The target was the bacterial transcriptional regulator PvuIIC.

Target sequence: MTKEEEKQILVDFASRVKQRRESLDISQEKLAGIAGLHRTYIGSLERAEKIPSLITIVKITKALQINISDLIII

Starting antibody Fv, numbered sequentially along each chain: VH: QVQLVQSGAEVKKPGASVKVSCKASGYTFTNDVINWMRQAPGQGLEWMGWITVFLDEPKYADKFQGRVTFTLDTSISTAYMELSRLRSDDTAVYYCARLEIPAMALGYWGQGTLVTVSS VL: DVVMTQSPLSLPVTLGQPASISCRSSQSLVGSRGLALLHWYLQKPGQSPQLLIYKVSNRYSGVPDRFSGSGSGTDFTLKISRVEAEDVGVYYCMQTRQVHSTFGQGTKLEIK

In silico complex, binder last:
């Protein structure tokens, strides 16, 4: 997998997190608080600056109350 | 039918602790954010904090930090609020409520638990 | 913390007449997408609070259409088009935009 392909995966994931968060009208800090993440983490994630762990992906999906397949499409 | 059923009224002396339970039924108690509020007699509502159920992780309002503890027993779909070093001004009705997503509002409330702190 | 300020604190109303309750926040509650996380509750005598309006203007399930909400930024309004006897109680606004959620001090609606 090329670095470009890896970046595109992160960008797509970040976009889906942002879309769902904005559909709930919550701030990045509010989502981080619900998901038990540092207050700046969602911002970094949405800018595709972080590669989330599996556990972090699970925390975000539960906080957003969606399925993991809504955020990751293979 | 979503329900939150709280434990019964309590009378405590100053310096004691109280533990109020909030049992959930009619839905899956796994992805909830359970909020705790109180209301002193004749006064308004005051937010005390929440607990994110799937994380077992609380957030406390600054006023209560160090005196309040939120816990869970997910095997019986129950949240708990414990308040320590009680004072007479802790006399209030205590409520649990479930955060509704996507509304981001408290849609379901327990019936309330009166805690009276007196000598 | 965001301070929520309601007015009036006491609201006597004649049956069948309109009522209006104001809520102001110490900080803007609007995110980049427009609507604020500002909600309205009614606590009837002897009961738990019940949700009426969420996200400024959305009626919760089972809430009569005589209730409506409006506002933006820091200024929000709950309106009852025709007050009925069952509307008696204390009305609270609440913000959930911040991690630390806050309530207004309440508005007691009474039938005159």
């Amino acid at each position: 997998m090329t670095k470009e392909e890896e970046k595109q995966i992160l960008v797509d994931f970040a976009s889906r997190v942002k879309q769902r968060r904005e559909s709930l009208d919550i701030s990045q800090e509010k989502l981080a608080g619900i998901a038990g993440l540092h207050r700046t983490y969602i911002g970094s994630l949405e800018r595709a600056e972080k590669i989330p762990s599996l556990i972090t992906i699970v925390k975000i999906t539960k906080a957003l109350q969606i399925n993991i397949s809504d955020l990751i499409i293979i | 039918q979503v329900q939150l059923v709280q434990s019964g009224a309590e009378v405590k002396k100053p310096g004691a602790s109280v533990k109020v339970s909030c049992k959930a039924s009619g839905y899956t108690f796994t992805n909830d954010v359970i909020n705790w509020m109180r209301q002193a007699p004749g006064q308004g509502l005051e937010w005390m904090g929440w607990i994110t159920v799937f994380l077992d992780e609380p957030k406390y309002a600054d006023k209560f930090q160090g005196r309040v503890t939120f816990t869970l027993d997910t095997s019986i779909s129950t949240a708990y609020m414990e308040l320590s070093r009680l004072r007479s001004d802790d006399t209030a009705v205590y409520y649990c409520a479930r955060l509704e997503i996507p509304a981001m509002a408290l849609g379901y409330w327990g019936q309330g638990t009166l805690v009276t702190v007196s000598s | 913390d965001v301070v929520m300020t309601q007015s009036p604190l006491s609201l006597p109303v004649t049956l069948g007449q309109p009522a209006s309750i104001s809520c102001r926040s110490s900080q803007s509650l609007v995110g980049s997408r427009g609507l604020a996380l500002l909600h309205w509750y009614l606590q009837k005598p002897g009961q738990s609070p019940q949700l009426l309006i969420y996200k400024v203007s959305n009626r919760y399930s089972g809430v009569p259409d005589r209730f409506s909400g409006s506002g933006s930024g820091t200024d929000f309004t709950l309106k009852i088009s025709r007050v009925e006897a069952e509307d008696v109680g204390v009305y609270y606004c609440m913000q959930t935009r911040q991690v630390h959620s806050t309530f207004g001090q309440g508005t007691k609606l009474e039938i005159k």

All structures and binding effects here were predicted by computation, and none was measured in an experiment.

## Variant 1: heavy F54W

Heavy F54, in CDR-H2, lay against target K59 and K62 and was enlarged to tryptophan. Predicted binding was essentially unchanged, so the starting sequence remained the working design. The new ring touched target K62 and A63, while heavy N31 lost its backbone hydrogen bond to target Q65. The site seemed to accept a larger aromatic group, but only by trading contacts.

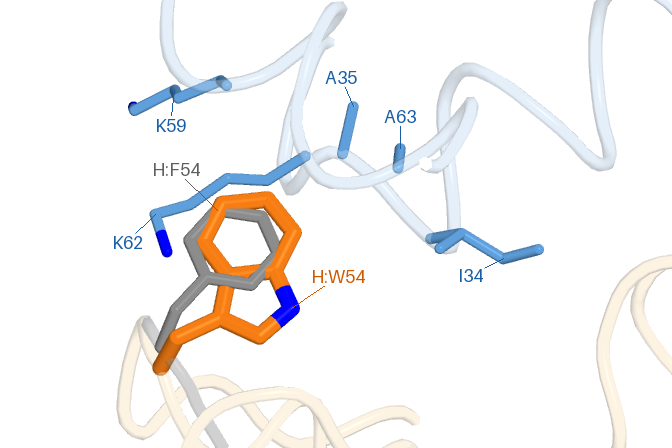
Heavy F54W beside target K59, K62 and A63, with the old side chain in gray, the new one in orange and target residues in blue. Here and below, any dashes link polar atoms that lie close in one sampled model; the text counts only contacts that most of the models share.

## Variant 2: light L37Y

Tyrosine replaced light L37, a CDR-L1 residue that rested on target D25 and I26. The mutation was predicted to diminish binding and was set aside. The variant could not be placed reliably on the target, so crowding by the larger ring was only a possible explanation.

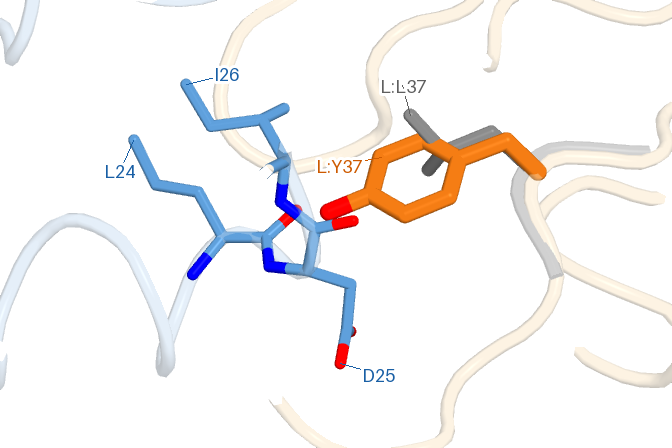
Light L37Y, overlaid on the working design's pose, near target L24, D25 and I26.

## Variant 3: heavy F54I

The heavy F54 ring, which met target K59 and K62, was exchanged for a branched isoleucine. Predicted binding was reduced, and phenylalanine stayed. The new contacts were uncertain. Since tryptophan had been tolerated, a flat aromatic face may have covered the hydrocarbon stems of these lysines better than isoleucine could.

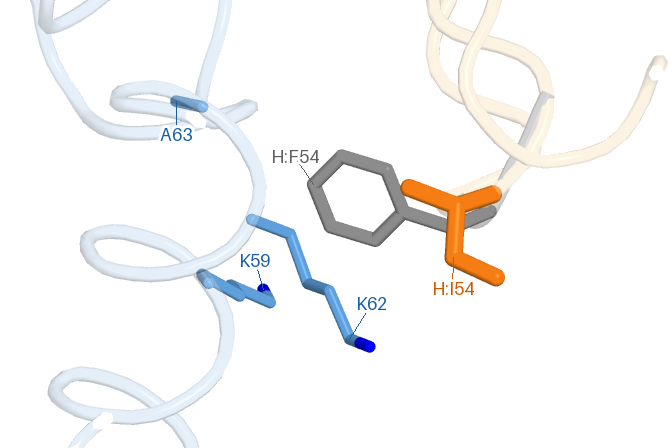
Heavy F54I with target K59, K62 and A63.

## Variant 4: heavy W50N and E57R

In CDR-H2, heavy W50N removed a ring that covered target K30, G33 and I34, and heavy E57R reversed the charge of a residue that grazed target G36. Together they were predicted to diminish binding, and neither was kept. No dependable arrangement of the complex emerged. Losing the broad tryptophan surface was a plausible cause, although the arginine could also have contributed.

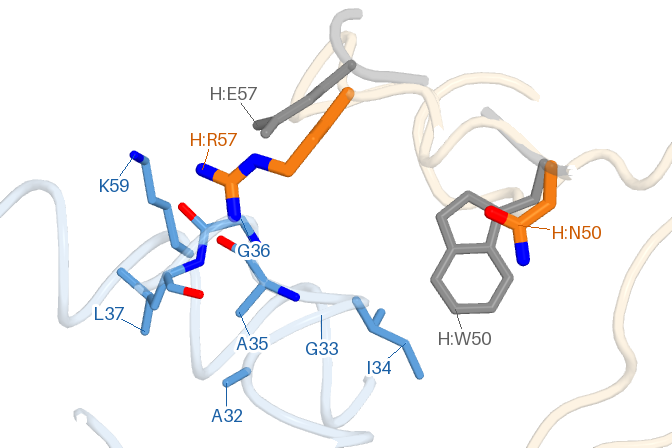
Heavy W50N and E57R, overlaid on the working design's pose, near target G33, I34 and G36.

## Variant 5: heavy F54W and P102F

Heavy F54W, at the contact with target K59 and K62, was paired with heavy P102F in CDR-H3, where proline only brushed target L24. The pair made no appreciable difference to predicted binding and was not adopted. Neither new ring could be positioned with confidence, leaving it unclear whether the added aromatic surface reached the target.

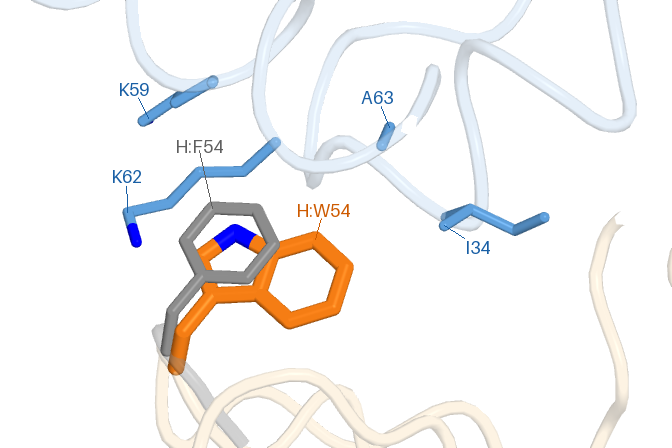
Heavy F54W in the double variant, with target I34, K59, K62 and A63.

## Variant 6: heavy L55V

Heavy L55, in CDR-H2, contacted target A35 and K59 and was shortened to valine. This was predicted to boost binding, and the variant became the working design. Valine sat against target A35 and G36, while heavy T52 gained packing against target I34 and heavy F54 reached target A63. Alanine and glycine offer little side-chain bulk, so a compact residue probably let the whole loop settle closer to the end of this target helix.

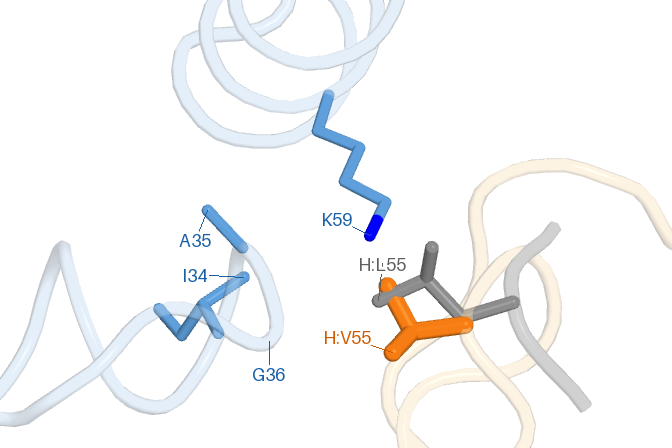
Heavy L55V with target I34, A35, G36 and K59.

## Variant 7: light T96D and R97Q

Light T96D and R97Q altered neighbors in CDR-L3. The threonine had made a backbone hydrogen bond to target K30, and the arginine had hydrogen-bonded to the backbone of target D25. Predicted binding was improved, and both mutations entered the working design.

Light D96 kept the backbone bond and added a salt bridge to target K30, whereas light Q97 only skimmed target D25 and S27. Elsewhere, light S32 lost a hydrogen bond to target E22, and light L37 loosened from target D25 and I26. The new charge pair likely outweighed these losses, though this variant could not separate the effects of the two mutations.

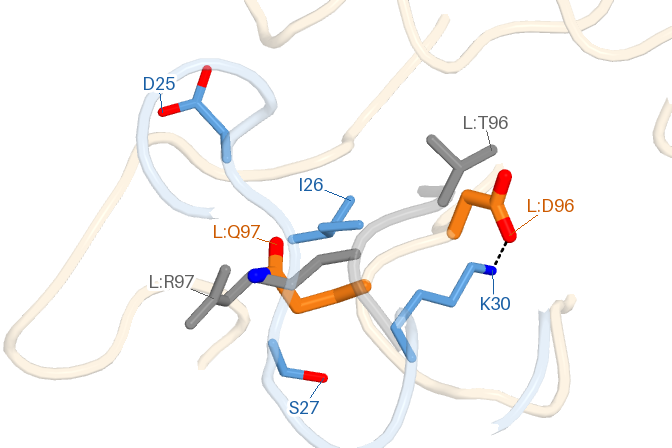
Light T96D and R97Q with target D25, I26, S27 and K30.

## Variant 8: light V99E

Light V99, which leaned on target E29 from CDR-L3, was changed to glutamate. With predicted binding reduced, the working design kept valine. The glutamate made no lasting contact with the target, and light Q98 lost its backbone hydrogen bond to target K30. Repulsion from target E29 may have pushed this part of the loop away.

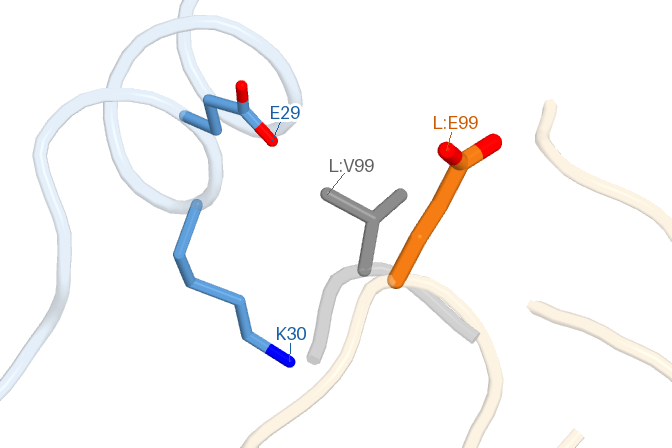
Light V99E with target E29 and K30.

## Variant 9: light Q97S

Serine replaced light Q97, which had only marginal contact with target D25 and S27. Predicted binding held about level, and glutamine was retained. The serine just reached target S27. Neither small nor longer neutral side chain engaged the target much, which probably explained their similar results.

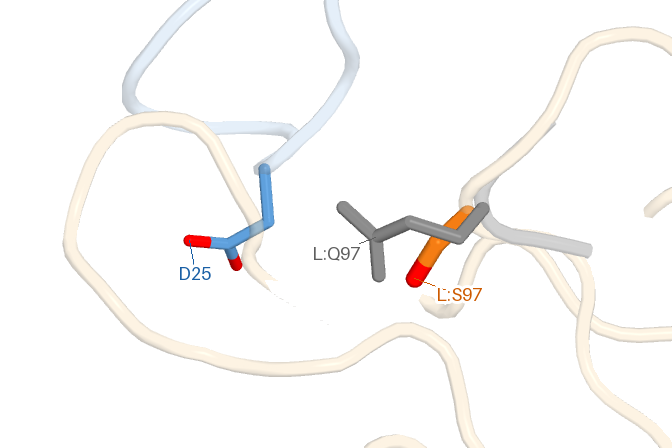
Light Q97S near target D25.

## Variant 10: light D96E and S101T

Light D96E lengthened the acid that held target K30 through a salt bridge and a backbone hydrogen bond. Light S101T added a methyl group to a residue at the fringe of the same lysine. Predicted binding was effectively unchanged, and neither mutation was carried forward.

Light E96 preserved both interactions and also packed against target K30. Light T101 stayed peripheral, and heavy W50 lost its packing against target I34. Either acid appeared able to supply the charge pair.

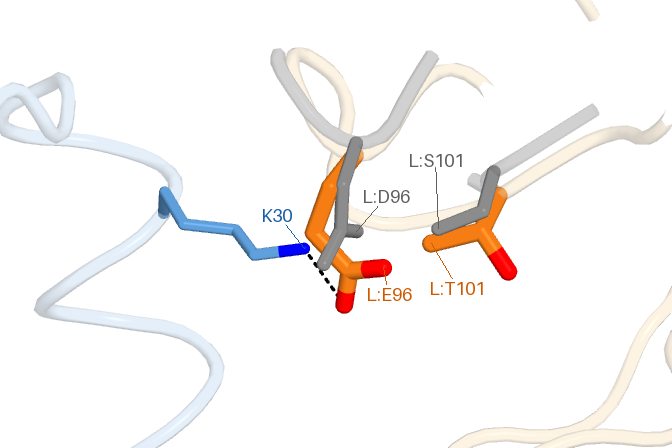
Light D96E and S101T with target K30.

## Variant 11: light L35N

Light L35, in CDR-L1, lay against target D25 and made a backbone hydrogen bond to it. Changing it to asparagine was predicted to boost binding, and the mutation joined the working design. Light N35 remained against target D25 and now hydrogen-bonded to it through the side chain. A polar amide likely suited this charged neighbor better than a hydrophobic leucine did.

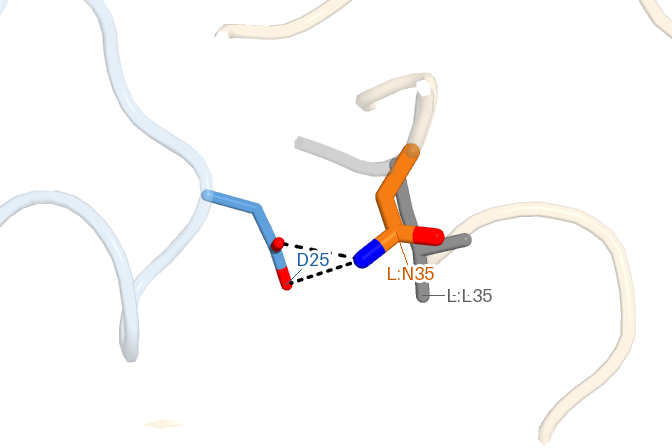
Light L35N with target D25.

## Variant 12: heavy T30D and light D96R

Heavy T30D placed an acid at a CDR-H1 position in faint contact with target K62. Light D96R reversed the charge of the residue that formed a salt bridge and a backbone hydrogen bond with target K30. Predicted binding was sharply reduced, and both mutations were dropped.

The modelled complex was too uncertain to assign contacts. Putting a positive arginine beside target K30 in place of its acidic partner was the likeliest cause, but a cost from heavy T30D could not be excluded.

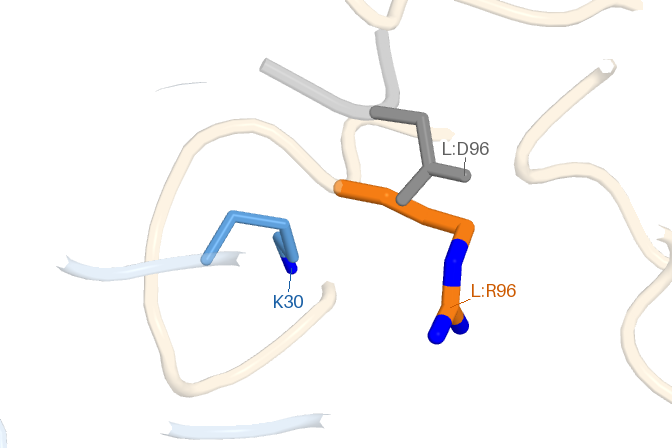
Light D96R with target K30.

## Variant 13: light R33T

Light R33, in CDR-L1, rested against target E22 and was changed to threonine. The effect on predicted binding was negligible, so arginine stayed. Threonine maintained the contact with target E22 and added a hydrogen bond to target D25. That bond may have merely offset the loss of a positive charge near these acidic residues.

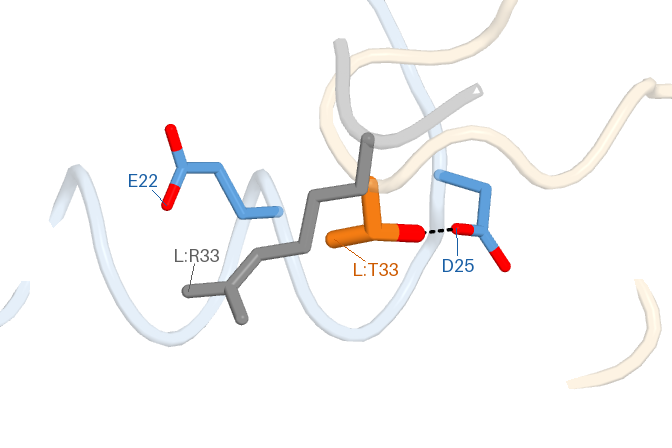
Light R33T with target E22 and D25.

## Variant 14: heavy N31E and I101S

Heavy N31E changed a CDR-H1 residue that lay against target K62 and Q65, with a hydrogen bond to the former and a backbone hydrogen bond to the latter. Heavy I101S shrank a CDR-H3 residue that touched target L24 and Q65. The combination was predicted to diminish binding and was discarded.

Heavy E31 kept only glancing contacts, heavy S101 met target Q65 but no longer L24, and heavy F54 lost its packing against target A35. Both the missing hydrogen bonds and the smaller hydrophobic surface could have mattered. Placing an acid near target K62 did not produce a salt bridge.

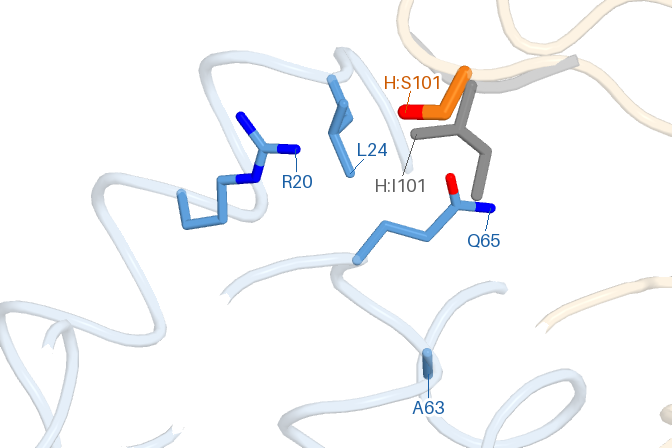
Heavy I101S with target R20, L24, A63 and Q65.

## Variant 15: light L37Y

Light L37Y was tried again in the updated working design, where the leucine only lightly touched target L24, D25 and I26. It was predicted to diminish binding greatly, and leucine was retained.

Tyrosine pressed against target D25, I26 and S27. Heavy F54 gained contact with target I34, and light Q97 made a backbone hydrogen bond to target S27. However, light D96 lost both its salt bridge and its backbone bond to target K30. The bulky ring probably shifted the interface, adding contacts at the expense of a more valuable charge pair.

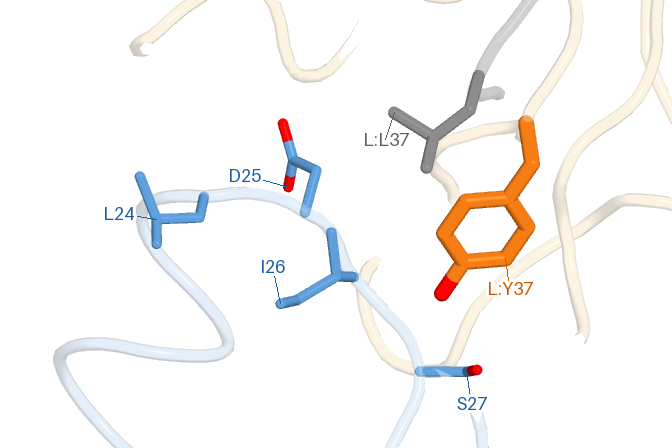
Light L37Y with target L24, D25, I26 and S27.

## Final design and the target's preferences

The best design was variant 11, which carried heavy L55V and light L35N, T96D and R97Q. Its predicted binding was greatly improved over the start, and its interface was modelled with moderate confidence.

Final sequence: VH: QVQLVQSGAEVKKPGASVKVSCKASGYTFTNDVINWMRQAPGQGLEWMGWITVFVDEPKYADKFQGRVTFTLDTSISTAYMELSRLRSDDTAVYYCARLEIPAMALGYWGQGTLVTVSS VL: DVVMTQSPLSLPVTLGQPASISCRSSQSLVGSRGNALLHWYLQKPGQSPQLLIYKVSNRYSGVPDRFSGSGSGTDFTLKISRVEAEDVGVYYCMQDQQVHSTFGQGTKLEIK

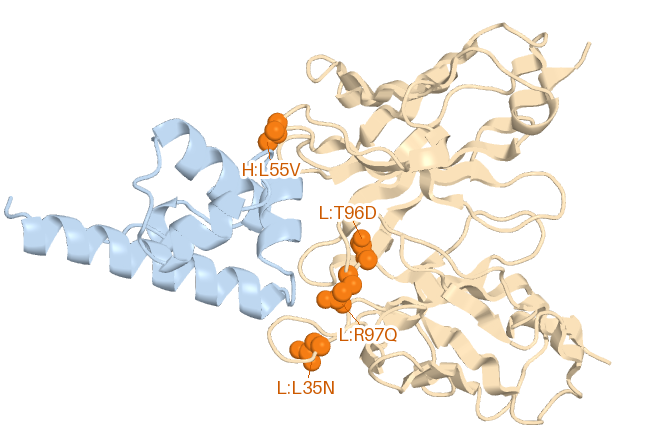
The whole final complex, with the target in pale blue, the binder in pale orange and side chains that differ from the start as orange spheres.

On the light chain, the predictions favored an acid, either aspartate or glutamate, at position 96 to pair with target K30, supported by backbone hydrogen bonds from light 96 and Q98. They also favored an amide at light 35 facing target D25, which formed a salt bridge with light K55 as well. Uncharged light V99 was preferred beside target E29, and leucine over tyrosine at light 37. Light 33 and 97 tolerated small polar residues.

On the heavy chain, the predictions favored a compact hydrophobic residue at 55 against target A35 and G36, and an aromatic ring at 54 against target K59, K62 and A63. They also supported keeping the hydrogen-bonding heavy N31, the broad heavy W50 and the hydrophobic heavy I101, although each was changed only alongside another mutation. Heavy T52, K59 and M104 contributed contacts but were never varied.

The predictions argued against a positive charge facing target K30, an acid facing target E29, isoleucine in place of the ring at heavy 54, and a bulky ring at light 37, even when it added contacts.